User: The target is a tautomerase family protein from Bacteroidota: MPLIRISLSDSYQQETIDLVSSAIHQALIDVFRIPKDDYFHIIECLNEKYLKYPETYLGIKHSSKIVYIHIFAAKGRTIKQKKLLYKAITDNINADASIPPNEVIILLNEIEGKENWSFGNGAIQNPKHI

The starting design is an antibody Fv: VH: EVKLEESGAELVRPGASVTLSCAASGYTFTDYLIHWVKQPPVGGLEWIGTLLAERDIKAYNQNFKGRATLTADKSSSTAYMELRSLTSEDSAVYYCTRGERSKGEKYTAMRFAYWGQGTSVTVSS VL: DIQMTQSPSSLSASLGGKVTITCQSSQDISKYLGWYQHKPGKGPRLLIHYADKLAPDIPSRFSGSGSGRDYSFSISNLEPEDTATYYCLQAYAGPLTFGAGTKLELK

In silico complex, binder last:
């Protein structure tokens, strides 16, 4: 069930953007073991003037090729699983979409409790895989 | 074992089209990208494009846009590349190769671990 | 596009010897570089990935090193089956680009 927001430049071709989305989803399947149909992505294609970033942060260079990834996922994964996820996402995006790894920024926001999600109908659902 | 089996050699005339095939086995075809690479008789290898069959996503090197078309048949686990308006500069060996995807810590920028044997295309009048 | 300058274009060496091949990229590729062996009639064979990591089932007499823009590949204890063309590939940013190749012949 994770929800993912992806923010990147509108100068990327649509096919590249589709590969980025697919690369993230596959990493979540492989590392967080989510069902393959739990595909909830919001993709924001922005003019570069609306993407702000430091050119260097903690020794890591960024450019207008930056890809922001915000992941909302249920609490319960270990630090080891999170490290594997960040690496898998970054490696998949590089392998599939040919985007340099330094451009990929990931924020994972954990949500505790099924009461903090609603998938529709104004109700709390009880999916088996949270 | 992962195998990529390519179609046989082609002899074609200038201006014609050719379709090359790459039959995949030993893995779930729709889970991985298939890439195509050109090796001319002289010079190095050149990446042509890639296809993700699961979602029908295709990306091309700009040098091949409009001349190459990548397709797949999921039921036969086979990728295809059509090259159009052939010239003598298209005479080359064409490879398919599987794009690797990360499974966590085991992937370290590993690209193109599995290749087909190549298909020779000769364009002559 | 990232250009890869591979040297030398060809070389000859003796059995049991050692050879070194280099690739220089037009920009920093952060070790996202692979080395491939190619023999006629076969697909290329991945030898080294991430600049210095052996691919599965590759003998340790193959090695790689480098960082930034400068990368090297070596074969020690040369065997007759090492006669091949060797390519580097940058896997950092699209479009993916190969070096022009180095043809190795054993005397």
């Amino acid at each position: 069930m994770p929800l993912i927001r992806i923010s990147l430049s509108d100068s990327y071709q649509q096919e590249t953007i589709d590969l980025v989305s697919s690369a993230i989803h596959q990493a979540l399947i492989d590392v967080f073991r989510i069902p393959k149909d739990d595909y909830f992505h919001i993709i924001e294609c922005l003019n570069e003037k609306y993407l702000k970033y430091p050119e260097t942060y903690l020794g890591i260079k960024h450019s207008s090729k930056i890809v922001y990834i915000h992941i909302f996922a249920a609490k319960g994964r270990t630090i080891k699983q999170k490290k594997l996820l960040y690496k898998a996402i970054t490696d998949n995006i590089n392998a599939d979409a040919s985007i340099p790894p330094n451009e990929v920024i990931i924020l994972l926001n954990e949500i505790e409790g099924k009461e903090n999600w609603s998938f529709g109908n104004g109700a709390i659902q009880n999916p088996k895989h949270i | 074992e992962v195998k990529l089996e390519e179609s046989g050699a082609e002899l074609v005339r200038p201006g014609a089209s050719v379709t090359l095939s790459c039959a995949a086995s030993g893995y779930t075809f729709t889970d991985y990208l298939i890439h195509w690479v050109k090796q001319p008789p002289v010079g190095g290898l050149e990446w042509i494009g890639t296809l993700l069959a699961e979602r029908d996503i295709k990306a091309y090197n700009q040098n091949f846009k409009g001349r190459a078309t990548l397709t797949a048949d999921k039921s036969s686990s086979t990728a295809y590349m059509e090259l159009r308006s052939l010239t003598s500069e298209d005479s080359a060996v064409y490879y398919c190769t599987r794009g690797e995807r990360s499974k966590g810590e085991k992937y370290t920028a590993m690209r193109f671990a599995y290749w087909g044997q190549g298909t020779s295309v000769t364009v002559s009048s | 596009d990232i250009q890869m300058t591979q040297s030398p274009s060809s070389l000859s060496a003796s059995l049991g010897g050692k050879v070194t091949i280099t690739c220089q990229s037009s920009q920093d590729i952060s070790k996202y570089l692979g080395w491939y062996q190619h023999k006629p009639g076969k697909g290329p064979r991945l030898l080294i990935h991430y600049a210095d990591k052996l691919a599965p089932d590759i003998p340790s007499r193959f090695s790689g090193s480098g960082s930034g823009r400068d990368y090297s590949f070596s074969i020690s204890n040369l065997e007759p089956e090492d006669t091949a063309t060797y390519y580097c590939l940058q896997a950092y940013a699209g479009p993916l680009t190969f070096g022009a190749g180095t043809k190795l012949e054993l005397k």

How does it sit on the target?

Expert: With each chain numbered sequentially, heavy-chain CDR3 lies against target helix residues D91 to D96, where heavy-chain R101 forms a salt bridge with target D96. Heavy-chain CDR2 meets target E15, D18, L19 and Y39, while the light chain covers target N94 and the stretch from S98 to N102. All structures and binding changes here are computed predictions, not measurements.

User: Heavy-chain S102 touches target D91 and makes a backbone hydrogen bond to N92. Is the S102F variant a stronger binder?

Expert: Yes, it is predicted to be stronger, and it becomes the working design. F102 keeps both contacts and adds target L84, K87 and A88, although heavy-chain K103 leaves target D30. The ring probably helps by covering a nonpolar patch that serine cannot reach.

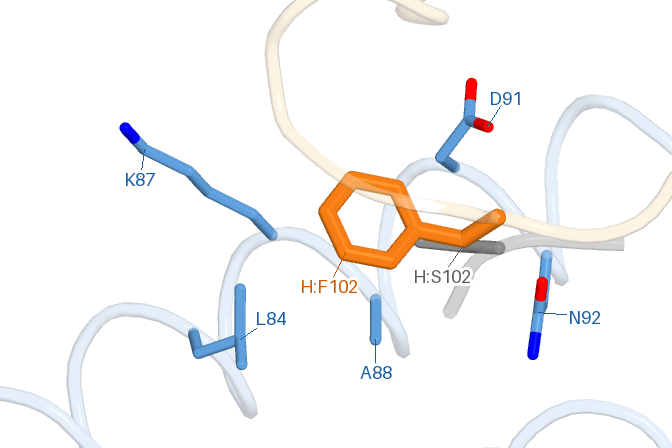
Heavy-chain S102F is shown with the old side chain gray, the new one orange, and target L84, K87, A88, D91 and N92 blue. Only one of the repeated predictions is pictured each time, with dashes for its possible hydrogen bonds; only those that persist from model to model count as bonds in the text.

User: Heavy-chain F102T replaces that ring on the helix with threonine. Is this variant worse at binding than the working design?

Expert: Yes, far worse in the prediction, so F102 stays. No reliable bound arrangement emerges. Serine is also small yet allows one, so threonine's branching may disturb the loop, besides the loss of the ring.

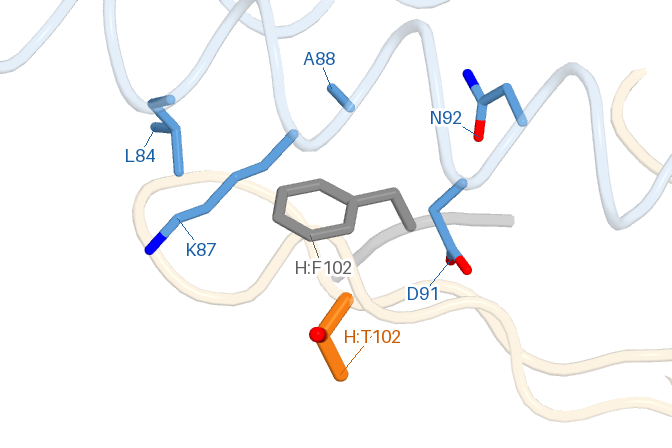
Heavy-chain F102T is overlaid on the earlier pose beside target L84, K87, A88, D91 and N92.

User: Heavy-chain Y107 now has no steady contact, while R111 hydrogen-bonds to target N94 and touches A95. Does heavy-chain Y107V/R111P bring stronger binding?

Expert: No, predicted binding weakens, and the pair is dropped. V107 gains a backbone hydrogen bond to target K87, but P111 holds none of arginine's contacts. That loss, or proline's constraint on the loop, may be responsible, though neither replacement is isolated.

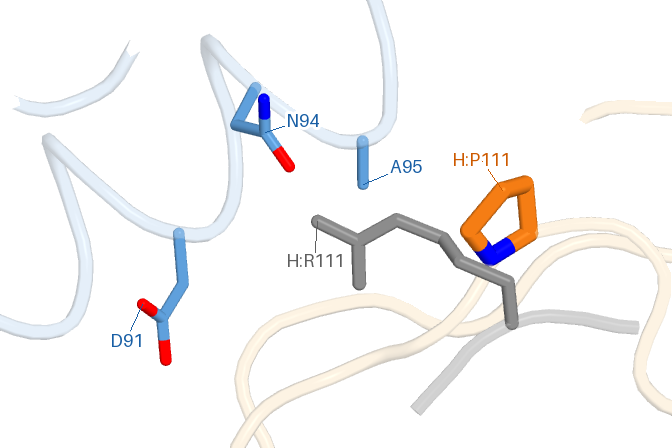
Heavy-chain R111P is shown near target D91, N94 and A95.

User: Light-chain G94 shares a backbone hydrogen bond with target S98, and heavy-chain F102 covers the helix patch. Is F102T/G94A a stronger binder or a weaker one?

Expert: A much weaker one, by prediction, and it is set aside. It has no dependable pose, but F102T alone does the same, so this says little about G94A.

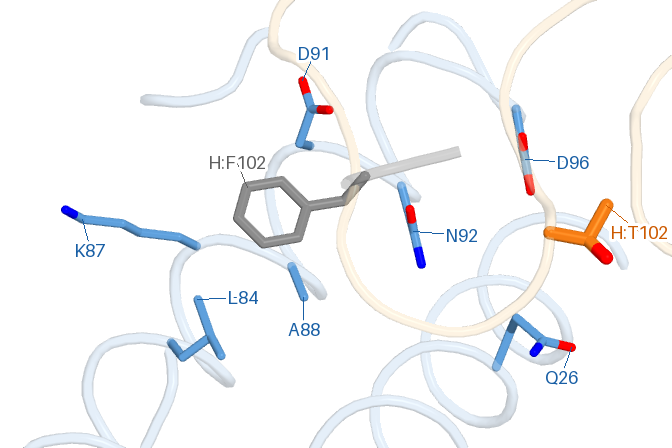
Heavy-chain F102T from this variant is overlaid on the earlier pose, with target residues including L84, K87 and D91.

User: Light-chain G94W changes only the glycine bonded to target S98. Is that a stronger binder?

Expert: No, it is modelled as far weaker, so glycine remains. W94 keeps the bond and adds contacts along target D96 to S98, while heavy-chain K65 loses its hydrogen bond to target Q13. The bulky ring may shift the whole antibody, so extra contacts need not mean a better fit.

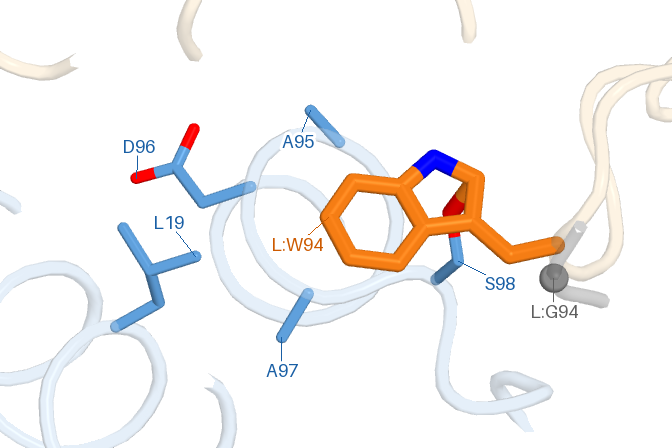
Light-chain G94W is shown with target L19 and A95 to S98.

User: Light-chain Y92 hydrogen-bonds to target N94 and N102 and rests on P100 and P101; light-chain A93 also touches P100. Is Y92W/A93E worse than the working design?

Expert: No, it is predicted to be better, and both replacements carry forward. W92 keeps the backbone bond to target N94 and lies across P100 to N102. E93 forms a salt bridge with target K65, and heavy-chain T108 gains a hydrogen bond to target K87. A broader ring over the prolines and the new charge pair could each contribute.

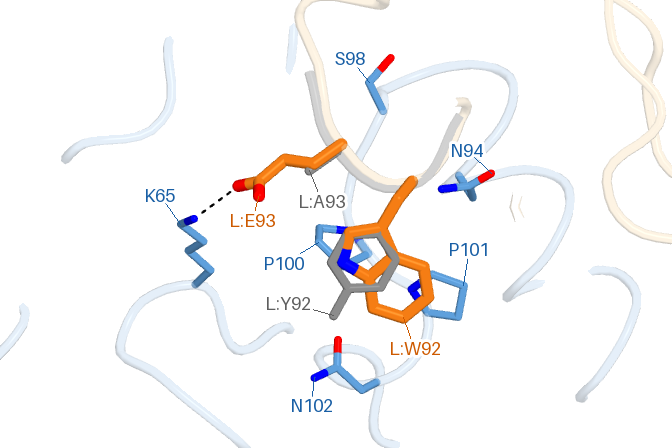
Light-chain Y92W/A93E is shown with target K65, N94, S98 and P100 to N102.

User: Heavy-chain K58 only grazes target E15, and light-chain A91 bonds through its backbone to target N94. Does K58A/A91V bring stronger binding?

Expert: Yes, stronger binding is predicted, making this the working design. Both positions keep the same contacts, and heavy-chain R101 stops touching target N92. The contacts do not explain the gain.

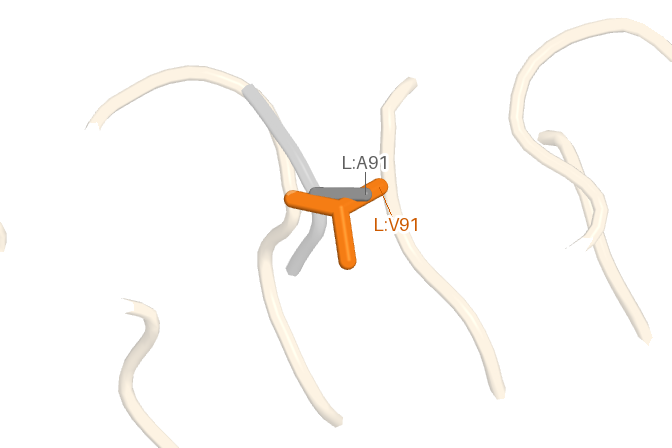
Light-chain A91V is shown with no target residue close enough to draw.

User: Heavy-chain R101 pairs with target D96, and light-chain Y32 lies against target N94 and P101. Which describes R101E/Y32L better, stronger or weaker?

Expert: Weaker, by a large predicted margin, so neither is kept. E101 has no steady contact, L32 retains only target P101, and several heavy-chain contacts rearrange. Placing an acid near target D96 is probably unfavorable, though losing tyrosine may also matter.

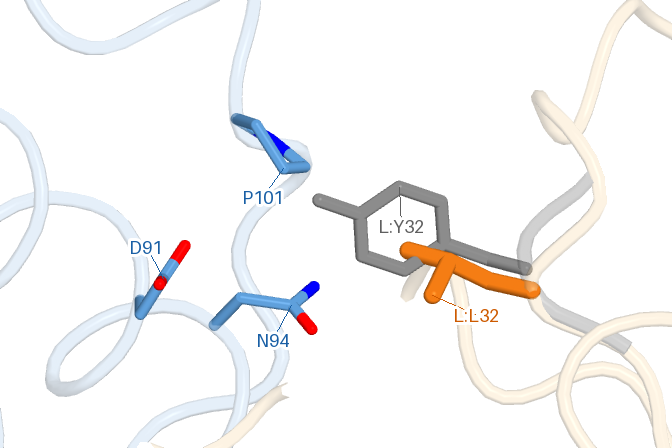
Light-chain Y32L is shown beside target D91, N94 and P101.

User: Light-chain Y32D/G94L changes the tyrosine on target N94 and P101 and the glycine bonded to target S98. Is this variant a stronger binder?

Expert: No, it is expected to bind far more weakly and is discarded. No trustworthy pose is found. Lost ring contact and crowding at light-chain position 94 are both plausible causes.

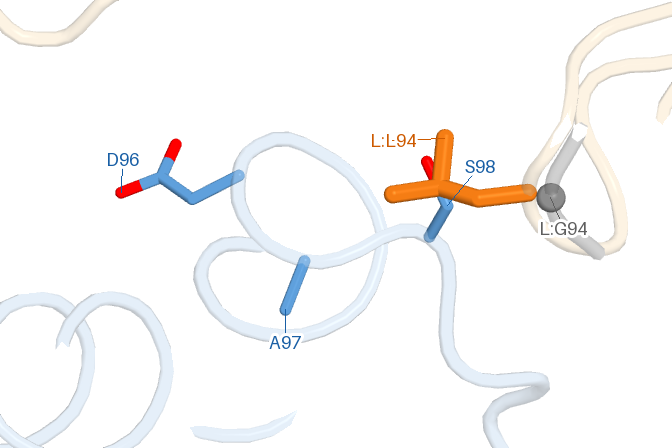
Light-chain G94L is overlaid on the earlier pose near target D96, A97 and S98.

User: Does light-chain Y32I, replacing that same tyrosine by itself, bind worse than the working design?

Expert: Yes, predicted binding is worse, so Y32 stays. I32 touches target P101 but not N94. Heavy-chain T108 loses its bond to target K87, while heavy-chain E105 reaches target L84. Tyrosine's ring seems to span a surface that the shorter side chain cannot.

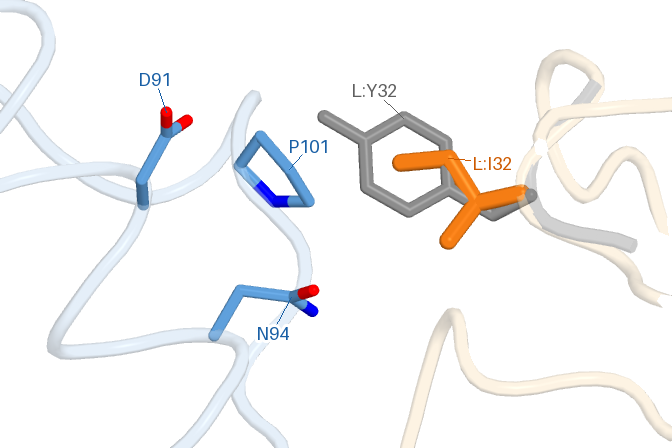
Light-chain Y32I is shown beside target D91, N94 and P101.

User: Heavy-chain L33 rests against target D96, and heavy-chain E54 just brushes target Q26. Does L33Y/E54D strengthen binding?

Expert: No, computed binding weakens greatly, and the working design stands. Y33 hydrogen-bonds to target D96 and touches L19, while D54 forms a salt bridge with target K36. Heavy-chain L52 loses target L19, suggesting that tyrosine crowds its neighbors, but the two replacements cannot be judged separately.

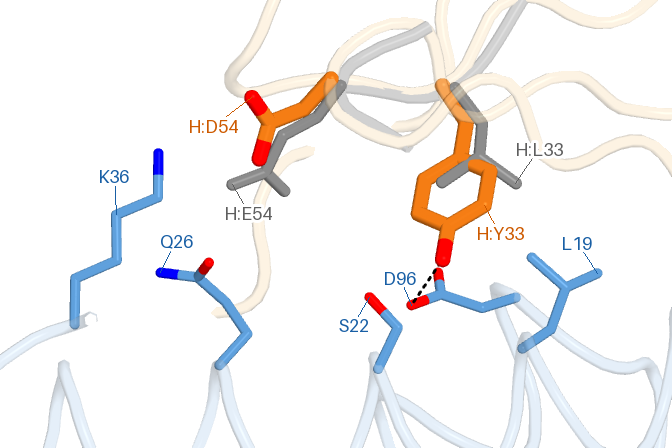
Heavy-chain L33Y/E54D is shown with target L19, S22, Q26, K36 and D96.

User: Heavy-chain A59 lightly touches target E15 and L19. Is A59G stronger or weaker?

Expert: Neither; predicted binding is about equal, and alanine is retained. Glycine makes no steady contact, which suggests that the methyl group contributes little.

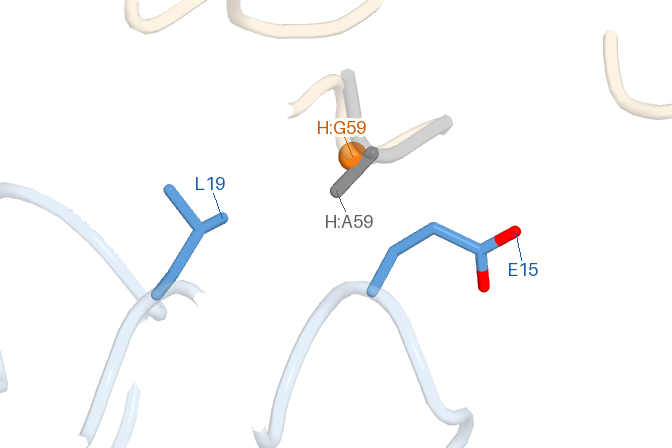
Heavy-chain A59G is shown near target E15 and L19.

User: Heavy-chain T108 hydrogen-bonds to target K87, and light-chain V91 to target N94. Is T108K/V91A a stronger binder?

Expert: No, it is predicted to bind about as well and is not adopted. K108 loses the target K87 bond, while A91 keeps the backbone bond to N94. Unless the effects cancel, neither threonine nor valine is essential.

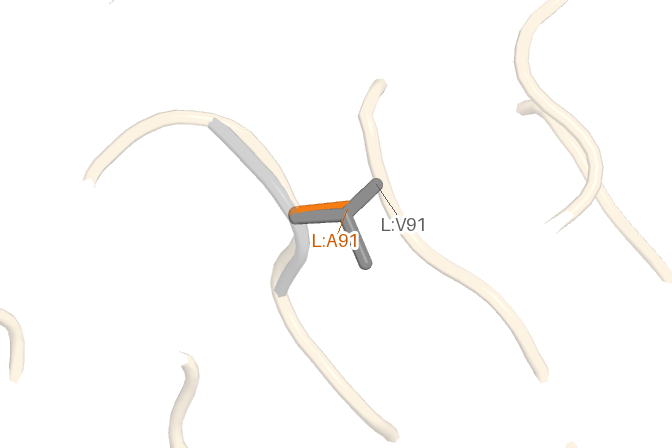
Light-chain V91A is shown with no target residue near enough to draw.

User: Heavy-chain L52 and R55 contact target L19 and Y39, respectively. Is L52S/R55L worse than the working design?

Expert: No, their modelled binding is comparable, so nothing changes. S52 scarcely reaches target L19, and L55 settles against target D18. This edge appears tolerant, or the new contact offsets the losses.

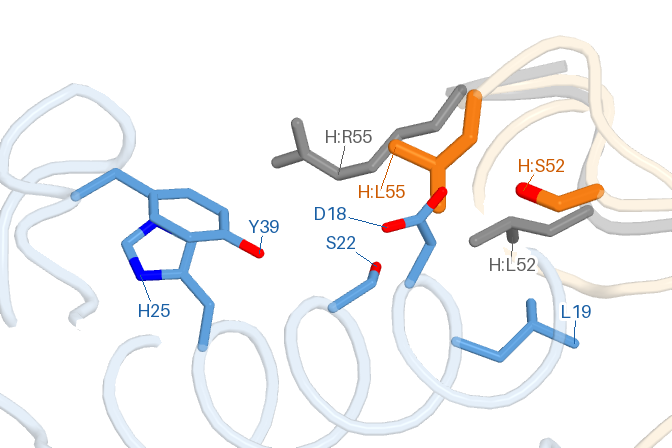
Heavy-chain L52S/R55L is shown with target D18, L19, S22, H25 and Y39.

User: Heavy-chain H35 skims target A95, and light-chain G94 bonds to target S98. Does H35F/G94Y bring stronger binding?

Expert: No, predicted binding falls sharply, and the variant is dropped. F35 still only skims target A95. Y94 keeps the backbone bond and adds contacts with target D96 to S98, but light-chain E93 no longer lies against target K65. As with G94W, bulk may distort the fit, although H35F could contribute.

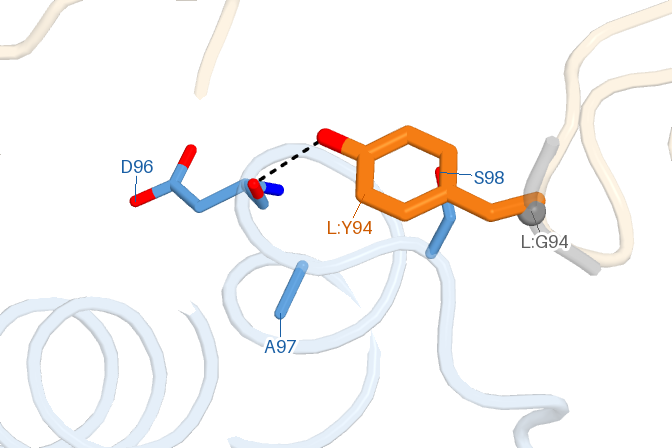
Light-chain G94Y is shown beside target D96, A97 and S98.

User: Which design comes out best overall?

Expert: The one with heavy-chain K58A/S102F and light-chain A91V/Y92W/A93E. It is predicted to bind far better than the start, with a confidently modelled interface.

Its sequence is: VH: EVKLEESGAELVRPGASVTLSCAASGYTFTDYLIHWVKQPPVGGLEWIGTLLAERDIAAYNQNFKGRATLTADKSSSTAYMELRSLTSEDSAVYYCTRGERFKGEKYTAMRFAYWGQGTSVTVSS VL: DIQMTQSPSSLSASLGGKVTITCQSSQDISKYLGWYQHKPGKGPRLLIHYADKLAPDIPSRFSGSGSGRDYSFSISNLEPEDTATYYCLQVWEGPLTFGAGTKLELK

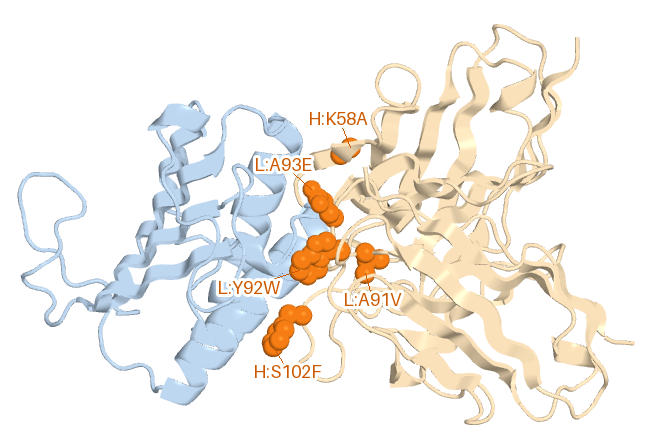
The final complex shows the target pale blue, the binder pale orange, and side chains that differ from the start as orange spheres.

User: What does this target want from a binder?

Expert: The predictions favor aromatic rings at three places: heavy-chain F102 on target L84, K87 and A88, light-chain Y32 across target N94 and P101, and light-chain W92 over target P100 to N102. They also favor complementary charges, with heavy-chain R101 facing target D96 and light-chain E93 facing target K65, plus a hydrogen bond from heavy-chain R111 to target N94. The evidence is clearest for F102 and Y32, since the others change only in pairs.

They favor keeping glycine at light-chain position 94, against the backbone of target S98. They disfavor bulk there, threonine at heavy-chain 102, and the non-aromatic residues tried at light-chain 32. Paired variants also caution against heavy-chain R101E, R111P and L33Y/E54D, whereas heavy-chain positions 52, 55, 59 and 108 appear more forgiving.